Designing a minibinder for an archaeal MaoC-like domain-containing protein

Target sequence: MRYEDFKIGYKGEFSMTITEEKNKQFGDLVGDHNPVHFDEKRMKKSIFGRRATNGFLTESIIGSTLVKMFTSEDSIVIALKKEIKLMAPVFIGDTITATVTVKGTYPEKQRLLCDAIVKKQDAAEVVKAEFLVKILEV

Starting binder sequence: HLTPAEREYLRLAAMAQTARERALAAAKAGDDHKVRDHLFALQAVVAQQPELQPRLDETFDDLERDFPGVAEIVRQFRQSEPGSV

Co-folded model of the target and the binder:
């Protein structure tokens, strides 16, 4: 697919289950060992009741969705700008699904404006986002 | 025929009703983690559509009235802001 093929309403999805291993690996990878994500004893007393997984990990699957939608032999996607709202926590064991939809096109620079929503297995909305992306036809 | 805004309001109102029902059912089942889950979901809906605040407030009132065992959870949520980490 090429830039001209990505119409308003074009949609993609990607799902991931957040495991204990993924929670640890993400923290180690980026140096984020916030007690909110790791200290079960302290978080038991909090409004969360248990460790909350990292919101940066949750939003990351929007990137996976963009790649699935726009990457081919004909095109590569790069993100130019994002606006992210973290709306509700995600816990270890949750399955999250990102849905991305093209809502605008800017053909002069081969850009797309995309909406994204991340939901849990119970349909709760946990991330709402907007991405401006560029399609490189290489 | 509904405007996009009216369609979104009805979607969010339905989500709020579902989250409320699930919070009450979780409290009845004694499942505190699910009570928290569904209150977070309801808060996220209200953050998107503030006109639905009364549904969150009614849910807090019903939980405190009908399930005293979750009163501490309700106190935490009354003092909280919508959002995540």
């Amino acid at each position: 697919m090429r830039y001209e093929d990505f119409k308003i309403g074009y949609k993609g999805e990607f799902s991931m289950t957040i495991t204990e291993e993924k929670n640890k690996q993400f923290g180690d990878l980026v140096g984020d060992h916030n007690p909110v994500h790791f200290d079960e004893k302290r978080m038991k007393k909090s409004i969360f009741g248990r460790r909350a997984t990292n919101g940066f990990l949750t939003e990351s699957i929007i990137g996976s969705t963009l790649v699935k939608m726009f990457t081919s032999e004909d095109s590569i996607v790069i993100a130019l700008k994002k606006e992210i709202k973290l709306m509700a926590p995600v816990f270890i064991g949750d399955t999250i699904t990102a849905t991305v939809t093209v809502k605008g096109t800017y053909p002069e620079k081969q850009r797309l404006l995309c909406d994204a929503i991340v939901k849990k297995q119970d349909a709760a909305e946990v991330v709402k986002a907007e991405f401006l992306v560029k399609i490189l036809e290489v | 025929h509904l405007t996009p805004a009216e369609r979104e309001y009805l979607r969010l109102a339905a989500m709020a009703q579902t989250a409320r029902e699930r919070a009450l059912a979780a409290a009845k089942a004694g499942d505190d983690h699910k009570v928290r889950d569904h209150l977070f979901a309801l808060q996220a809906v209200v953050a998107q559509q503030p006109e639905l605040q009364p549904r969150l407030d009614e849910t807090f009132d019903d939980l405190e009235r009908d399930f005293p065992g979750v009163a501490e959870i309700v106190r935490q949520f009354r003092q909280s802001e919508p959002g995540s980490v």

All structures and binding effects here are computed rather than measured, and the predictions may be mistaken.

1. What do D37W, Q48R and V85W do to the starting binder? Predicted affinity falls sharply, and the mutant cannot be placed reliably on the target. Originally, D37 forms a salt bridge with target R50, while Q48 rests on target M87 and hydrogen-bonds to E125 and K128. The binder's last residue, V85, nestles against target V36, H37 and F48. Lost pairing and crowding are both plausible, but no single change can be blamed.

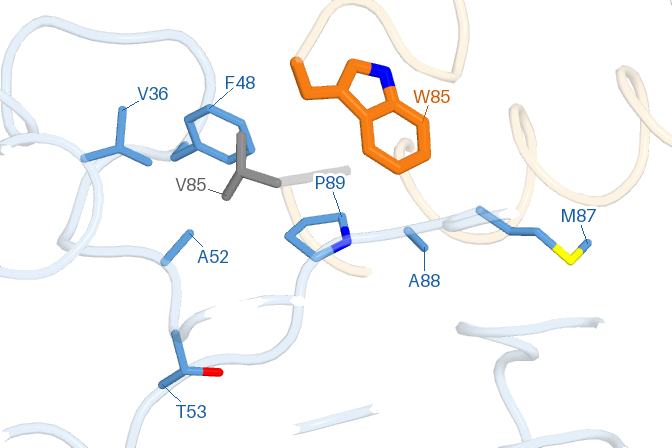
V85W overlaid on the earlier pose near target V36, F48 and P89, with the old side chain gray, the new one orange and target residues blue. The close-ups each come from a single predicted structure, whose polar contacts are dashed; only those that persist from model to model count as bonds in the text.

2. How does R11L, in the binder's first helix, compare with the start? Predicted binding is essentially unchanged. R11 pairs with target E125 but also lies near the like-charged K119, and leucine makes no lasting contact. Losing an attraction and a repulsion together may roughly cancel out.

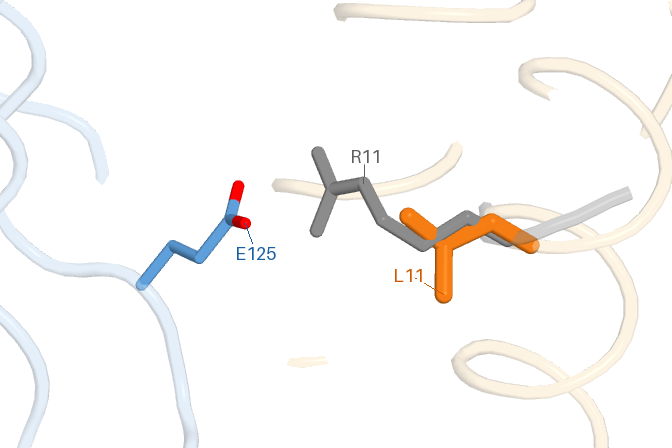
R11L beside target E125.

3. What happens with D37N, Q48F and F77Y together? They are predicted to impair binding severely, leaving no dependable pose. Asparagine lacks the charge that pairs D37 with target R50, and phenylalanine cannot make the hydrogen bonds of Q48. Tyrosine adds a hydroxyl where F77, in the fourth helix, meets the nonpolar target I47. Any of these could contribute.

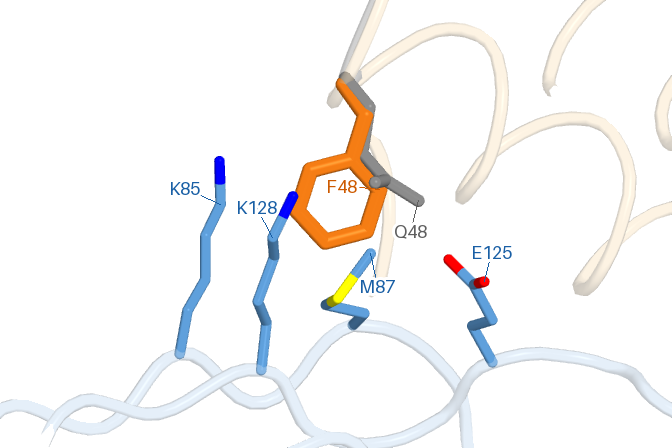
Q48F overlaid on the earlier pose, with target K85, M87, E125 and K128.

4. How does a mutant with E8R, F40V and S84N fare? The modelled interface deteriorates greatly, and the binder's placement becomes uncertain. In the starting binder, E8 only grazes target K128, and S84 makes a backbone hydrogen bond with target L86. F40 lies against target I47, F48 and P89, a nonpolar patch that valine would cover less fully. That makes F40V a reasonable suspect, though it is not tested alone.

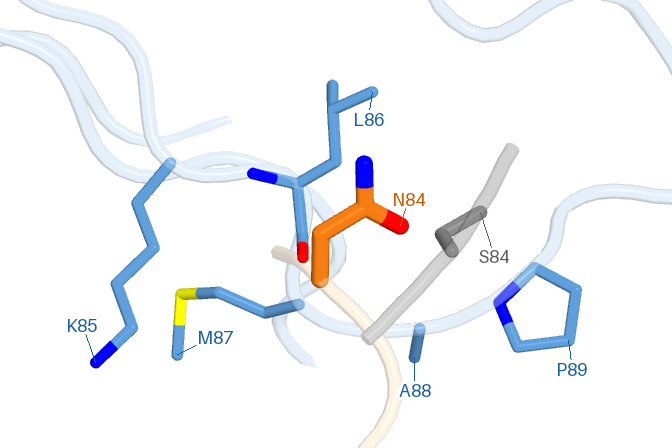
S84N overlaid on the earlier pose, with target K85 through P89.

5. What is the effect of R36L, in the second helix? Predicted binding is much weaker. R36 lies along target I47 and G49 and hydrogen-bonds to the backbone of S46 and I47. Leucine keeps only the nonpolar contact with I47, and binder F40 loses its own contact with that residue. New contacts elsewhere do not compensate, suggesting that arginine's reach and hydrogen bonds help seat the helix on this loop.

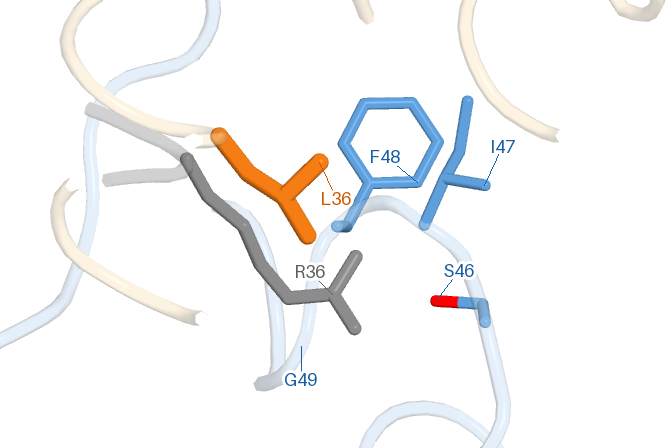
R36L beside target S46, I47, F48 and G49.

6. What follows from combining E8D, F40M and F77L? Predicted affinity drops steeply, with no trustworthy pose. E8 is peripheral, but the other two changes remove aromatic rings that both touch target I47. Methionine and leucine are still hydrophobic, so shape may matter here, although the changes cannot be judged separately.

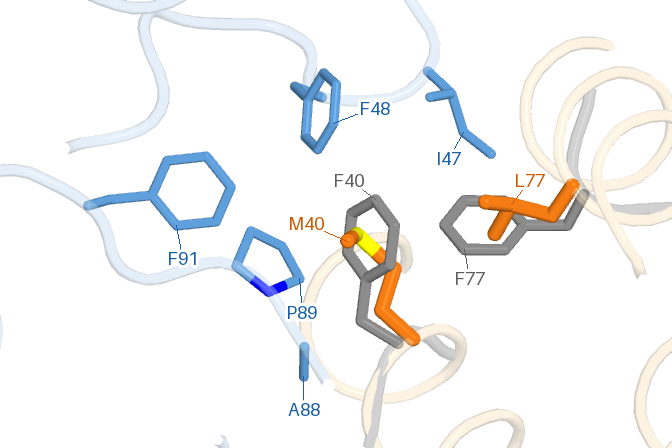
F40M and F77L overlaid on the earlier pose, with target I47, F48, A88, P89 and F91.

7. Where do E8A, D37Q and G83P lead? They are predicted to impair binding heavily. A8 has no lasting contact, and P83, in the binder's tail, meets target F48. Q37 gives up the salt bridge to target R50, instead touching F91 and hydrogen-bonding to K120. The lost charge pair may be costly, or proline may constrain the tail unfavorably.

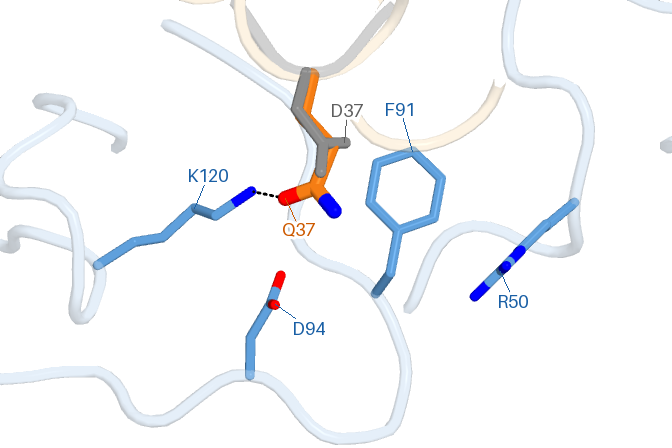
D37Q with target R50, F91, D94 and K120.

8. What does reversing a charge with R36E do? The modelled interface deteriorates drastically, and no reliable pose emerges. Glutamate cannot donate hydrogen bonds to the backbone carbonyls of the target loop around I47. Leucine cannot either, so both results fit a need for a long hydrogen-bond donor at position 36.

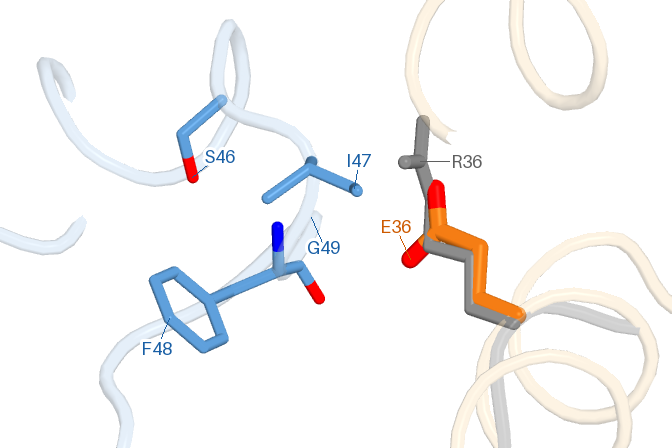
R36E overlaid on the earlier pose, with target S46 through G49.

9. How does the binder respond to F40R alone? Predicted binding is far weaker, and the model cannot settle on a placement. The change puts a flexible, charged side chain where a ring covers target I47, F48 and P89. Burying a charge on this nonpolar patch is probably expensive.

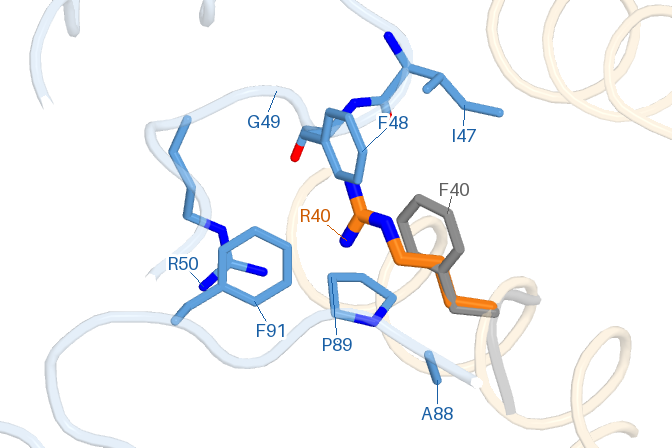
F40R overlaid on the earlier pose, with target residues including I47, F48, R50 and P89.

10. What comes of H33Y, A44V and Q76V? Predicted affinity falls a long way, and the pose is unreliable. In the starting binder, H33 leans on target R50 and hydrogen-bonds to it through its own backbone. A44 sits against target M87, and Q76 touches target I47 and hydrogen-bonds to the backbone of K45. Added bulk at 33 or 44, or the loss of the polar group at 76, could each be responsible.

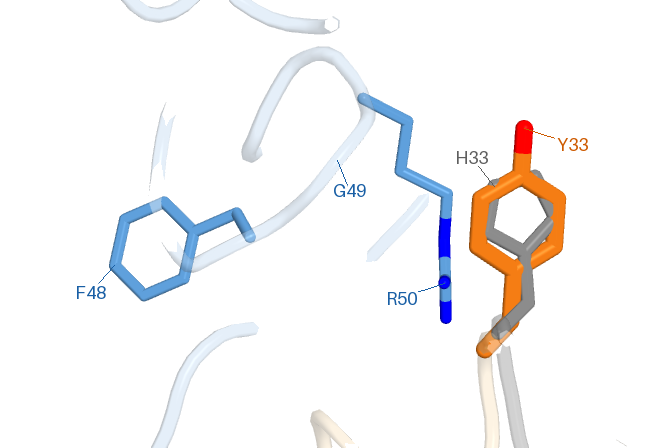
H33Y with target F48, G49 and R50.

11. What about Q43R, in the second helix? It is predicted to improve binding, and this mutant replaces the start as the running best. Q43 has no persistent target contact, and arginine only brushes target I47. Meanwhile, binder Q48 loses its hydrogen bond to target K128. These contacts do not explain the gain.

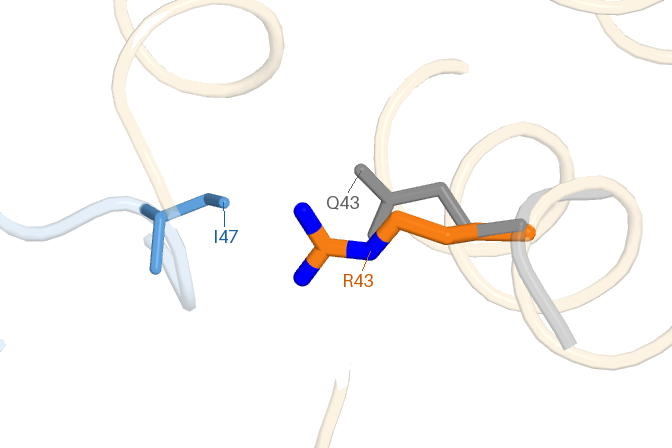
Q43R beside target I47.

12. What does M15K do on top of Q43R? Predicted affinity holds about level, so the change is not kept. M15, in the first helix, rests on target E125. Lysine preserves that contact and adds a salt bridge to E125 and a hydrogen bond to the backbone of target A123. It also brings a positive charge near target K119, which may offset those gains.

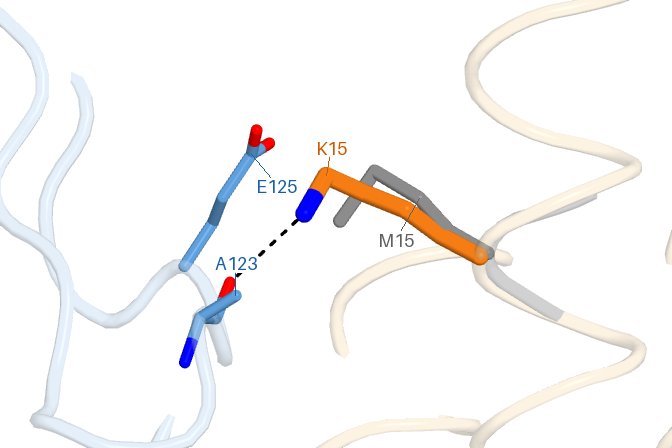
M15K with target A123 and E125.

13. How does F40Y compare with the running best? The modelled interface deteriorates markedly. Tyrosine still lies against target I47, F48 and P89 and also reaches A88, so lost contacts do not explain the result. The hydroxyl may be hard to accommodate in a snug, nonpolar site, consistent with the poor showing of arginine there.

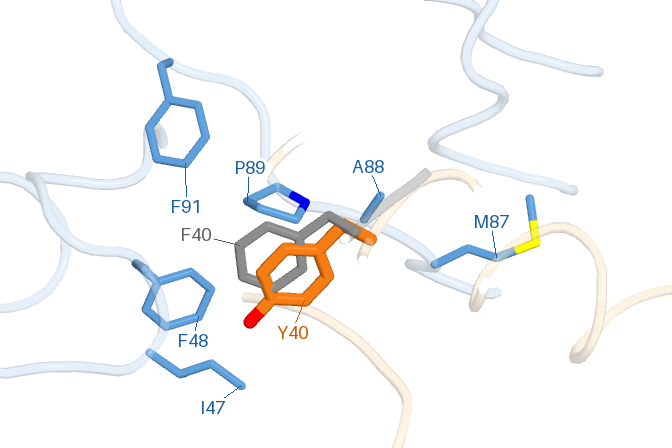
F40Y with target residues including I47, F48, A88 and P89.

14. What happens when M15K, Q17R and H33N are added to the running best? Predicted binding is stronger, and all three join Q43R in the new running best. K15 again engages target E125 and A123, R17 makes no lasting target contact, and N33 meets target R50 much as histidine did. Binder R36 shifts toward target F48 and loses its hydrogen bond to S46, while binder Q48 settles against target K128. Since M15K alone made little difference, the gain presumably needs Q17R, H33N or a combination, but the contacts do not say which.

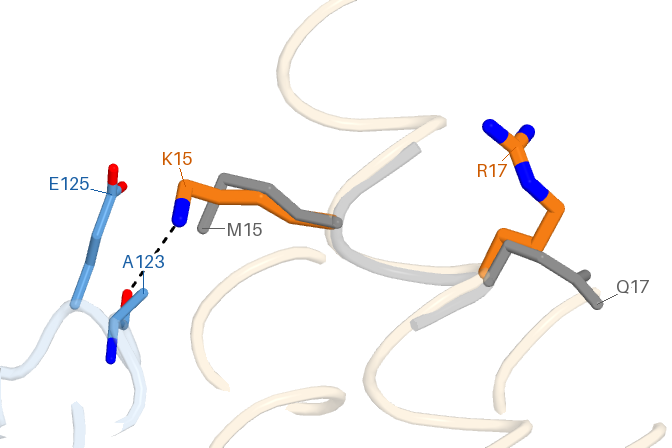
M15K and Q17R, with target A123 and E125.

15. What does S84G do in the binder's tail? Predicted binding stays about the same, and serine is retained. In the running best, S84 touches target L86, A88 and P89 and hydrogen-bonds to the backbone of A88. Glycine gives these up but keeps the backbone-to-backbone hydrogen bond with L86, while binder V85 gains a contact with target A52. The main chain seems to matter more here than the serine side chain.

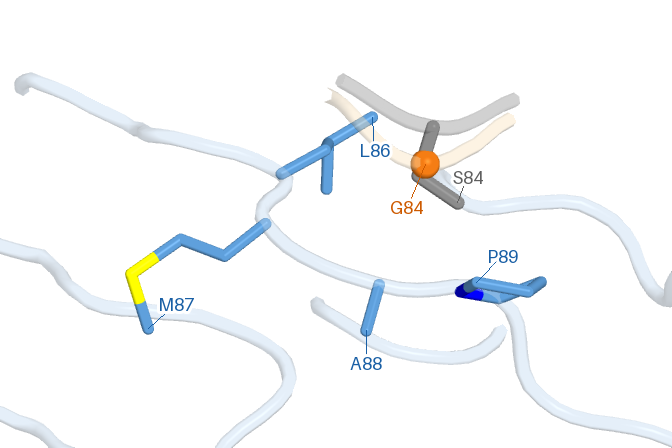
S84G with target L86, M87, A88 and P89.

16. How do R22Y, D37E and F77I fare together? Predicted affinity falls, and the running best stands. Tyrosine loses the hydrogen bond from R22 to the backbone of target D122. E37 keeps the salt bridge with target R50 and touches F91, but approaches the like-charged D122. I77 still meets target I47, yet neighboring binder Q76 loses its contacts with target K45 and I47. The cost cannot be assigned to one change.

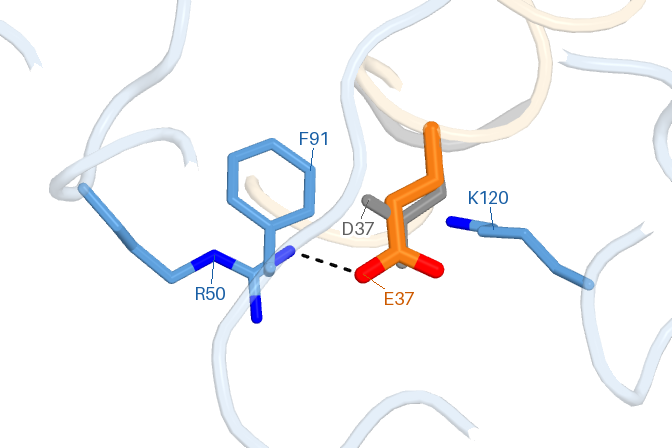
D37E with target R50, F91 and K120.

The best design overall is the mutant from trial 14, carrying M15K, Q17R, H33N and Q43R. Its predicted binding is far stronger than that of the start, and its interface is modelled with confidence.

Final binder sequence: HLTPAEREYLRLAAKARTARERALAAAKAGDDNKVRDHLFALRAVVAQQPELQPRLDETFDDLERDFPGVAEIVRQFRQSEPGSV

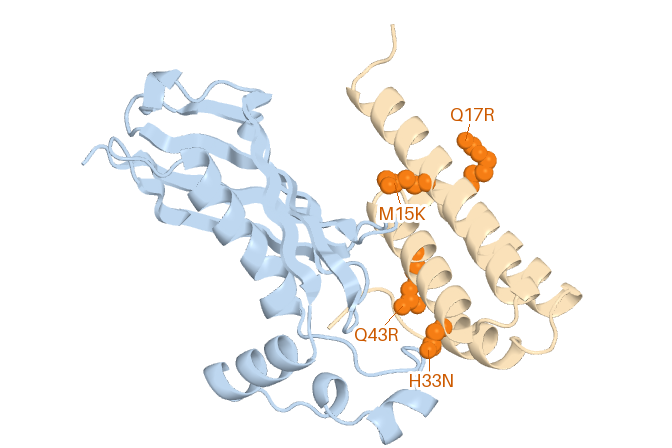
The whole final complex, with the target pale blue, the binder pale orange and side chains that differ from the start as orange spheres.

What does this target want from a binder? The predictions most clearly favor phenylalanine at binder position 40, covering target I47, F48 and P89, and arginine at 36, hydrogen-bonding to the backbone of the I47 loop. Tyrosine or arginine at 40, and leucine or glutamate at 36, each carry a large predicted cost on their own.

Around this core, the predictions favor keeping binder D37 paired with target R50, a small A44 and a polar Q48 at target M87, Q76 and F77 at target I47, R22 at the backbone of target D122, and a compact, nonpolar V85 against target V36, H37 and F48. That evidence is softer, because these positions change only in combinations.

Binder positions 11, 15 and 84 appear more forgiving, and positive charge near target E125 brings no clear benefit by itself, perhaps because K119 is close. The predicted gains come from R43 and from K15, R17 and N33 as a group. Overall, the models favor preserving the core and varying its edges, without assuming that extra contacts mean tighter binding.